Q: What are the target and the starting design?

A: The target is an ester cyclase from Salinigranum, possibly a single domain of it: MEPPSGATEENMVAIAFEDNTELHVNIEAEELWSEGNTDVLDEYYTDDFVYHGPDGDLDMDGYRTHASEFREAFPDCHVAVHETVLDGDLTVARFTYSGTWEGTFRGMESNGSSFSVDGISMARIEDGKFAEIWRYTDRMAMMTQLGLVDLPA

The starting design is a 63-residue minibinder: MDDDDDDDDEELRFYRILKTLLAVLAKRKGKNAPKMLKIMKEFFRKFSSSFNFDFYEEDFDFV

Folding the sequences together gives this model.
């Protein structure tokens, strides 16, 4: 049930992540976005990390804020990875992410609706840490499912 | 910006990310680079009717 005591759990996790697709699935998709564990940003992401998202580029501070704000709006956010490809230091994941709108989102009051949309993510990994991530998600489908066809400027 | 411009803004986000991803993959010579490109192409093709986007071989010309 529990592993042997002490530092072996961290060592086992590091050993288990020799395949960079496992970092994409277990750290990015699961720990950060499905569990809301922003502490992984300090351990598994480079200091000069860059996120290339649909709304432009974010540095580490911006990505941390983005993840925290999204979690506040959608506390049950979950990322299900369907497909991965590894090529050297790059990994690609095709996924669906989902959530229930329960918190404030872009200044708007929640209405309890849910979303489930497809996305794709590519990550470049340096020495076991994310250095760059490119992601595109179906934002128009998300807005439609949440009942938001137009947003205030 | 007015809400009426949201579709144009999403089209810009789509093209920016697509071009960036293609530029990265164009420089890859690994054995799985063609498979990565195939997955990217198949994912983005589902948006082609919404954004009036045709995915041709010259879009893979990374000159």
């Amino acid at each position: 049930m529990e592993p042997p005591s002490g530092a072996t759990e961290e060592n086992m996790v590091a050993i288990a992540f020799e395949d960079n697709t496992e970092l994409h699935v277990n750290i990015e998709a699961e720990e950060l976005w499905s569990e809301g564990n922003t502490d992984v940003l300090d351990e598994y992401y480079t200091d000069d990390f860059v996120y290339h998202g649909p709304d432009g580029d974010l540095d580490m501070d911006g990505y941390r804020t983005h993840a925290s704000e999204f979690r506040e709006a959608f506390p049950d956010c979950h990322v299900a990875v369907h497909e991965t490809v590894l090529d050297g230091d790059l990994t690609v994941a095709r996924f669906t992410y989902s959530g229930t709108w329960e918190g404030t989102f872009r200044g708007m009051e929640s209405n309890g609706s849910s979303f489930s949309v497809d996305g794709i993510s590519m990550a470049r990994i340096e020495d076991g840490k994310f250095a760059e991530i490119w992601r595109y998600t179906d934002r128009m489908a998300m807005m439609t499912q949440l009942g938001l066809v137009d947003l205030p400027a | 910006m007015d809400d009426d411009d949201d579709d144009d803004d999403e089209e810009l986000r789509f093209y920016r990310i697509l071009k960036t991803l293609l530029a990265v993959l164009a420089k890859r010579k690994g054995k799985n680079a063609p498979k990565m490109l195939k997955i990217m192409k198949e994912f983005f093709r589902k948006f082609s009717s919404s954004f009036n986007f045709d995915f041709y071989e010259e879009d893979f010309d990374f000159v």

Every structure and outcome here is a computer prediction, with nothing measured.

Q: How does the binder sit?

A: Two helices lie across the target's strands. On the first, I17, L21 and V24 cover a patch formed by target M122, W134 and Y136, while E10 pairs with target R139. The connecting loop's R28 meets target D87 and D89. The second helix runs from M36, against target V85 and V92, to F47, beside target Y136 and D138.

Q: What do the binder substitutions E10→K and F47→E do in the first round?

A: They are predicted to weaken binding. K10 gives up a salt bridge to target R139 and a hydrogen bond to Y136, pairing with D138 instead. E47 brings a negative charge near that same aspartate, which may be unfavorable. The starting design remains the running best.

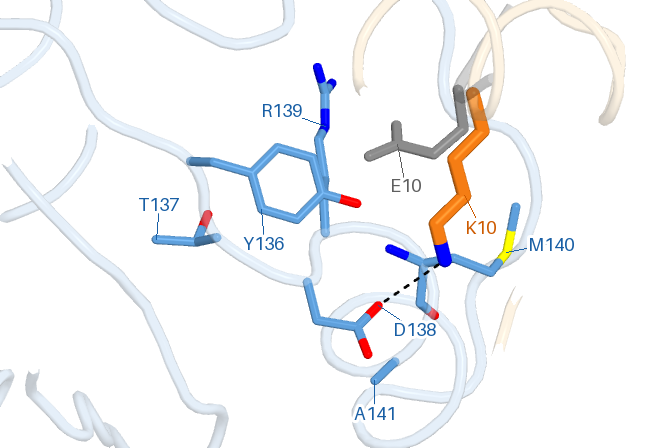
E10→K near target Y136, D138 and R139, with the old side chain gray, the new one orange and target residues blue. The close-ups each come from a single predicted structure, whose polar contacts are dashed; a bond that most other predictions lack is treated as absent in the text.

Q: What about E10→F with M40→Y?

A: This design is far less likely to bind, by the model, and has no reliable placement. Phenylalanine cannot form a salt bridge, and tyrosine may crowd the second helix's site against target V92, I120 and M122. Either could be responsible.

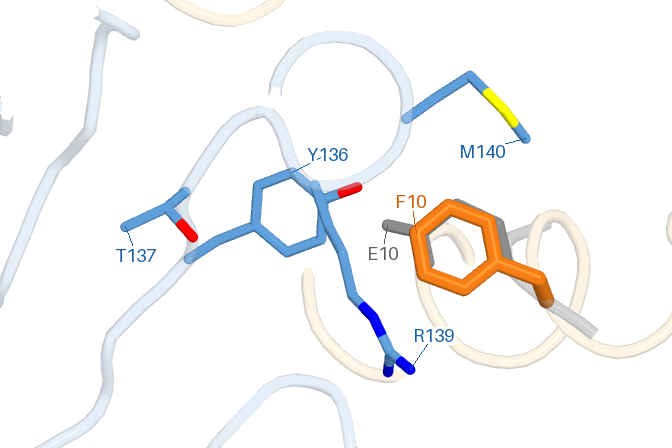
E10→F near target Y136, R139 and M140.

Q: And D6→S with E10→D?

A: Predicted binding is essentially unchanged. Position 6, early in the first helix, makes no lasting contact either way. The shorter D10 loses the hydrogen bond to target Y136 but still reaches R139 and M140, suggesting that bond is dispensable. Neither substitution is kept.

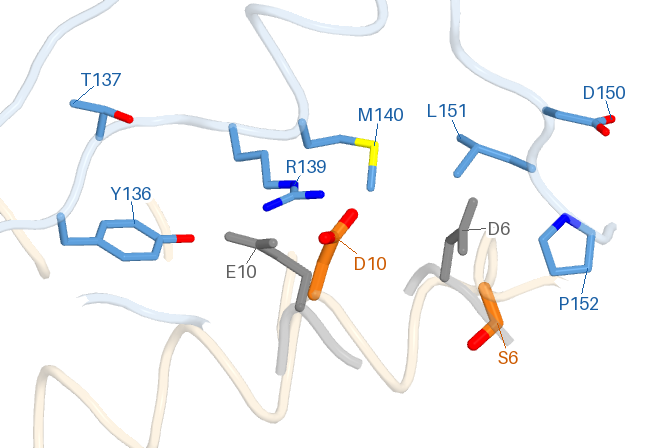
E10→D and D6→S, with target Y136, R139 and M140.

Q: How do R13→K and I17→L fare in the first helix?

A: The model finds binding about as likely as before. K13 preserves the salt bridge to target D55, though not the hydrogen bond to P54's backbone. L17 stays on target Y136 and trades G53 for W134. Similar chemistry seems tolerated, but the running best stands.

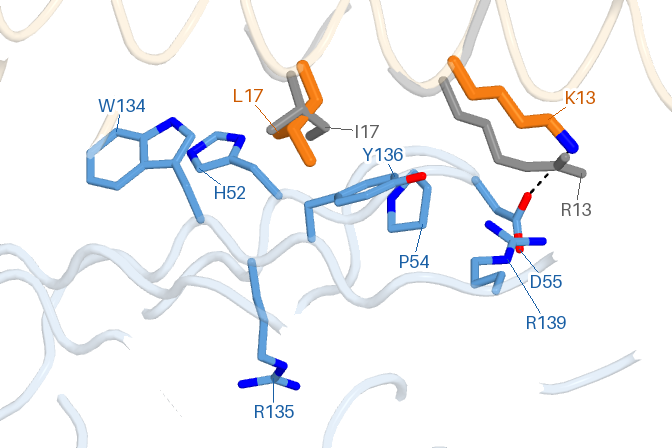
R13→K and I17→L beside target P54, D55, W134 and Y136.

Q: What happens when E10→D comes with G30→Y?

A: Binding is predicted to weaken sharply, and the model cannot place the binder with confidence. D10 is tolerated alongside S6, so suspicion falls on Y30. The original glycine only grazes target D87, but may let the loop turn in a way tyrosine resists.

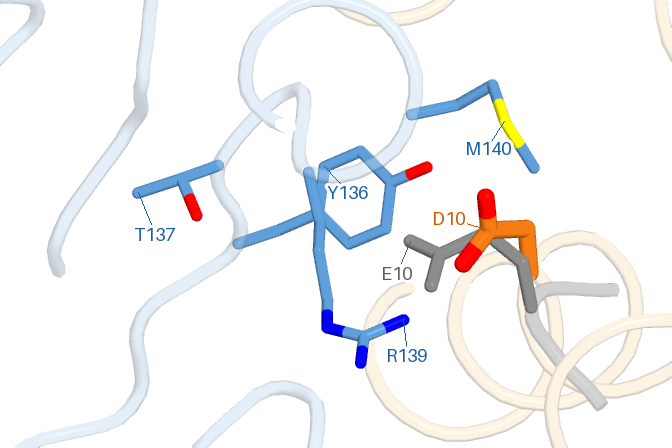
E10→D near target Y136, R139 and M140.

Q: What comes of E10→L and I39→A?

A: By the model, binding becomes much less likely, with no dependable pose. Leucine removes the charge facing target R139, while alanine shortens the second-helix side chain resting on target E83 and V85. Their effects cannot be separated.

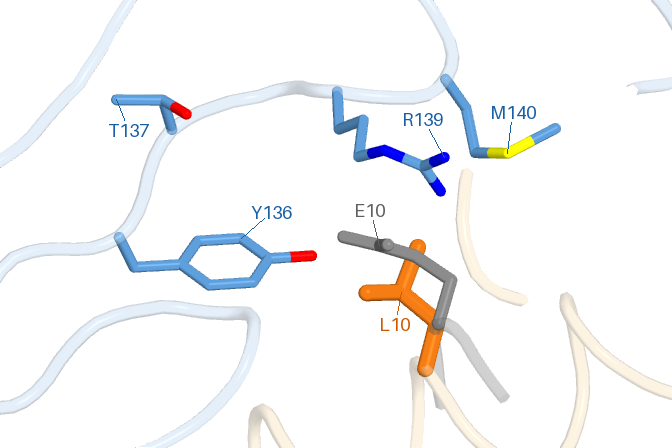
E10→L near target R139 and M140, with the variant laid onto the earlier design's pose.

Q: And D7→G with E10→R?

A: The prediction is weaker binding. R10 still touches target M140 but loses the bonds to Y136 and R139, plausibly because a positive side chain is a poor partner for arginine. G7 loses a faint touch on M140 and may loosen the first helix.

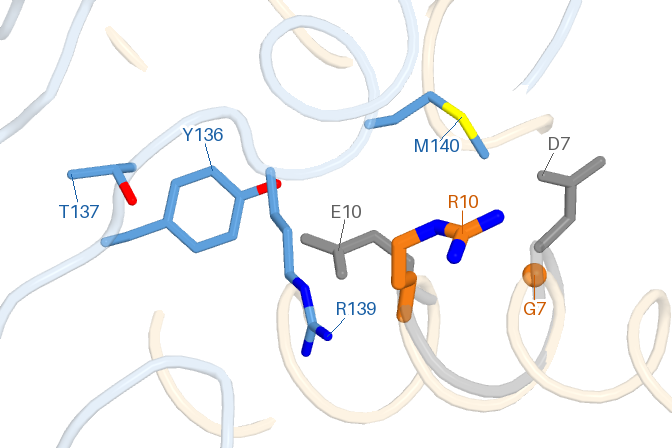
E10→R and D7→G, with target Y136, R139 and M140.

Q: What is the effect of F14→Q and N32→Y?

A: The pair is predicted to weaken binding greatly, leaving the pose uncertain. Glutamine replaces a first-helix ring that lies against target Y136. At the start of the second helix, tyrosine replaces an asparagine that hydrogen-bonds to target L86's backbone. Either change could unseat the binder, and the starting design is still the running best.

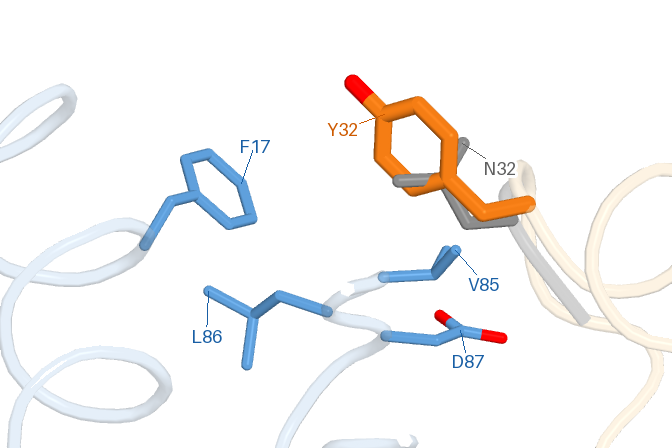
N32→Y beside target V85, L86 and D87.

Q: How about I39→L and F51→H in the second helix?

A: This design is more likely to bind, by the model. L39 keeps its contacts with target E83 and V85 and also reaches V92 and R94. Where F51 merely brushes target Y136, H51 lies against D138 and M140 and hydrogen-bonds to D138. A ring that can donate a hydrogen bond seems suited to this acidic spot, though either substitution may contribute. Both enter the running best.

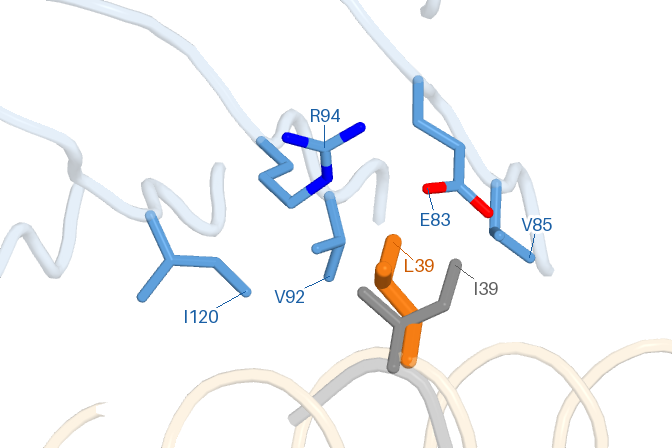
I39→L among target E83, V85, V92 and R94.

Q: On that design, what do L21→F and F47→R do?

A: They leave predicted binding about level. F21 spreads from target M122 and W134 onto I120 and R135, and R47 forms salt bridges with target D118 and D138. Meanwhile binder L39 loses touch with V92, and M40 with I120, perhaps offsetting those gains. The pair is not carried forward.

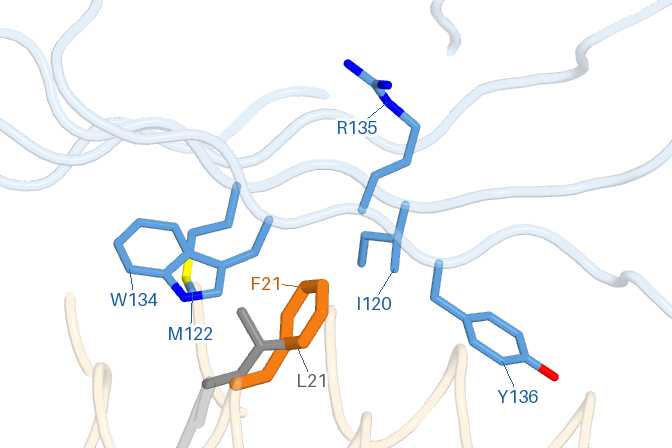
L21→F among target I120, M122, W134 and R135.

Q: What about E10→Q with F14→E?

A: Predicted binding weakens markedly. In this running best, E10 only rests against target M140, as Q10 does. E14 still touches target Y136, so the contacts explain little. Swapping an aromatic ring for a charge beside that tyrosine may be costly, consistent with the round containing F14→Q.

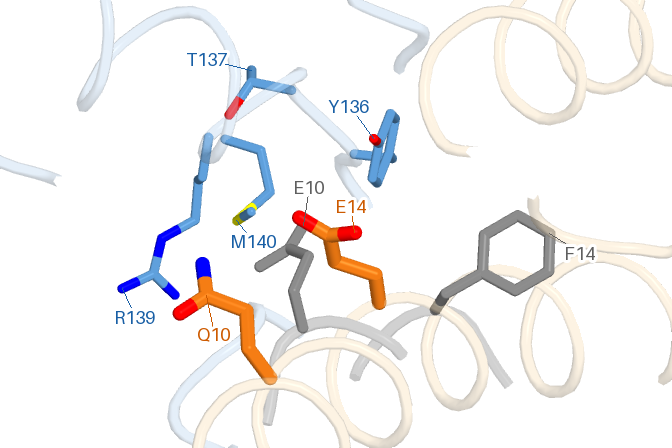
E10→Q and F14→E near target Y136, R139 and M140.

Q: And E10→V with F44→Y?

A: The binder is far less likely to bind, by the model, which finds no trustworthy pose. Valine is uncharged and favors helices less than glutamate does. Tyrosine adds a hydroxyl where the second helix meets target I120 and Y136, possibly burying it without a partner.

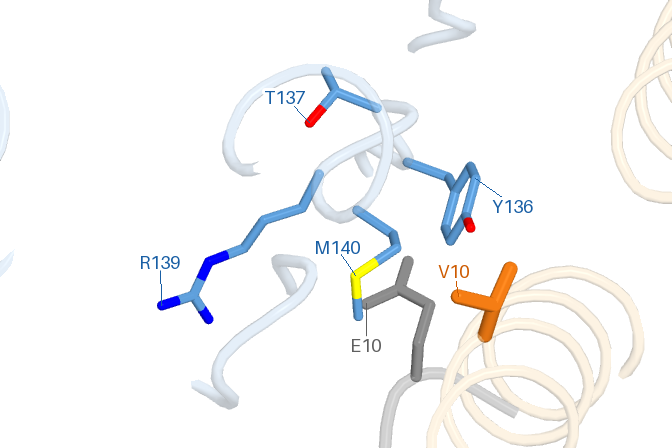
E10→V near target Y136, R139 and M140.

Q: What follows from K35→W and F47→Y?

A: Together they are predicted to weaken binding substantially. W35, early in the second helix, touches target V85 as lysine does, and Y47 adds a hydrogen bond to target Y136. However, binder L39 loses V85 and V24 loses L90. The larger side chains may disturb neighboring packing, though the contacts do not clearly explain so large a drop.

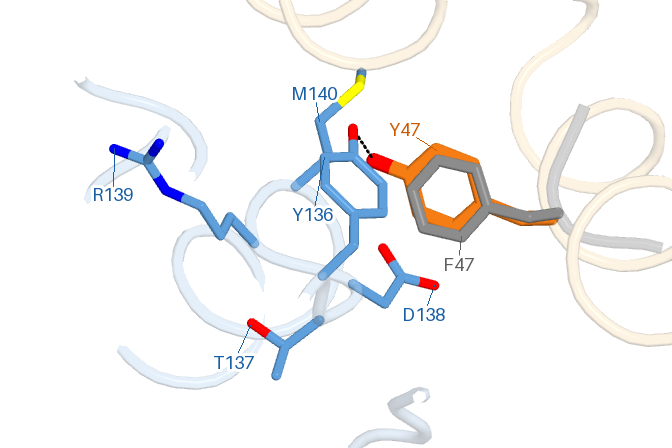
F47→Y beside target Y136 and D138.

Q: How do L21→M and F47→Q turn out?

A: They are predicted to strengthen binding, and both join the running best. The partners stay the same: target M122 and W134 for M21, and Y136 and D138 for Q47. Elsewhere binder F43 gains Y136, while M40 loses V92. Flexible methionine may fit the hydrophobic patch better, and neutral, polar glutamine may suit the aspartate's surroundings, but neither is tested alone.

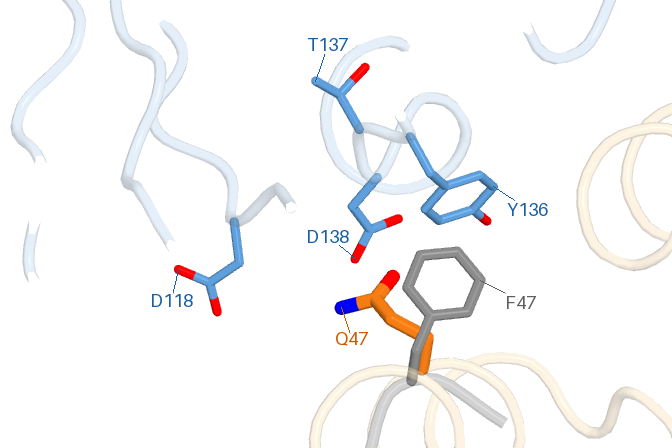
F47→Q beside target D118, Y136 and D138.

Q: What about D4→R and A26→M?

A: The model sees no real change in binding. These positions, near opposite ends of the first helix, have no persistent target contact before or after, which probably explains it. The running best is unchanged.

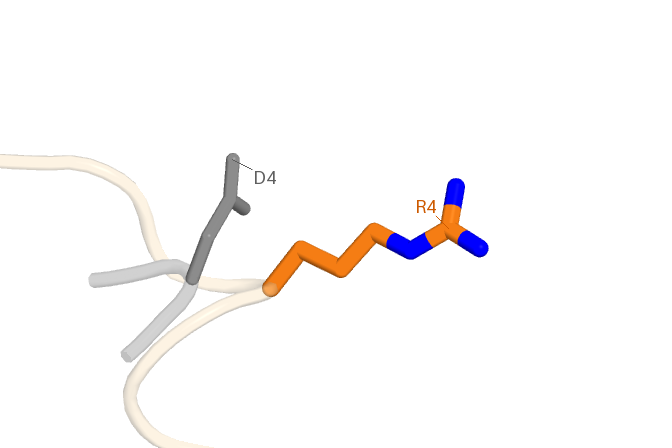
D4→R, with the old binder laid onto the new pose and no target residue close enough to draw.

Q: And F43→L with Q47→N?

A: Binding becomes less likely, by the model. L43 retains target G119, I120 and Y136 but loses R94 and D118, and neighboring binder F44 slips off I120. N47 keeps glutamine's partners. The broad ring may be needed to span these strands, although the shorter amide could also matter. The pair is dropped.

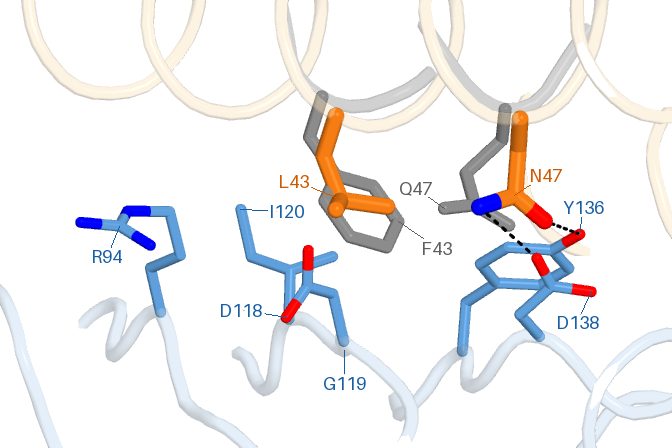
F43→L and Q47→N among target R94, D118, I120, Y136 and D138.

Q: What do R16→M and H51→I do?

A: They are predicted to weaken binding and are not kept. In the first helix, M16 loses arginine's hold on target P54, including a hydrogen bond to its backbone. I51 gives up target D138 and M140 and only skims Y136. Both remove a hydrogen-bond donor, a plausible cause of the loss.

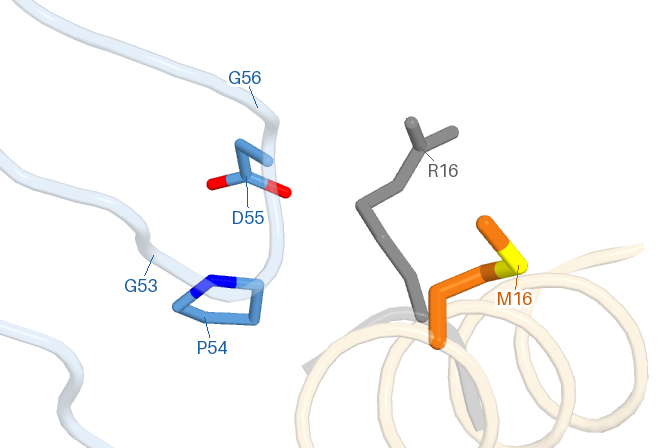
R16→M beside target G53, P54 and D55.

Q: Which design is best overall?

A: The one carrying L21→M, I39→L, F47→Q and F51→H: MDDDDDDDDEELRFYRILKTMLAVLAKRKGKNAPKMLKLMKEFFRKQSSSHNFDFYEEDFDFV

By the model, it is far more likely to bind than the starting design, and its interface is predicted with confidence.

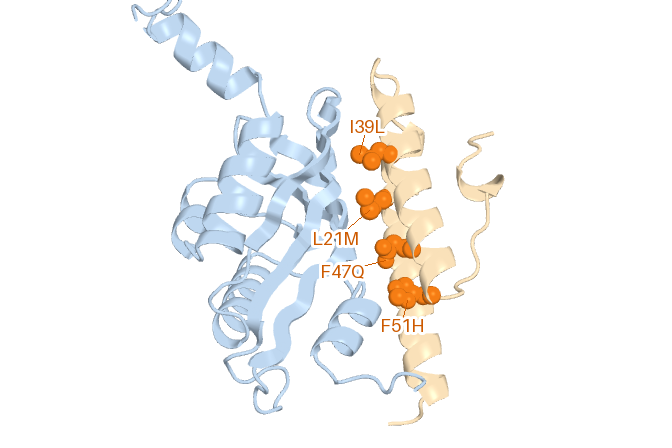
The final complex, with the target pale blue, the binder pale orange and side chains that differ from the start as orange spheres.

Q: What does this target want from a binder?

A: The predictions favor a hydrophobic center with polar edges. Binder I17, M21, V24, M36 and M40 cover target L90, V92, I120, M122 and W134, with L39 beside V85. Phenylalanines at binder positions 14, 43 and 44 surround target Y136, and every pair replacing one of them fares worse.

At the edges, they favor an acid at binder position 10 near target R139, a positive residue at 13 for D55, and hydrogen-bond donors at 16 for P54's backbone and 51 for D138. Glutamine at 47 fits beside D138 too. Binder R28 and N32 hold the target's L86 to D89 stretch.

The predictions argue against positive or hydrophobic residues at binder position 10, an acid at 47, alanine at 39, and bulky aromatics at 30, 32, 35 or 40. All substitutions come in pairs, so these preferences remain inferences, and extra salt bridges or hydrogen bonds do not always improve predicted binding.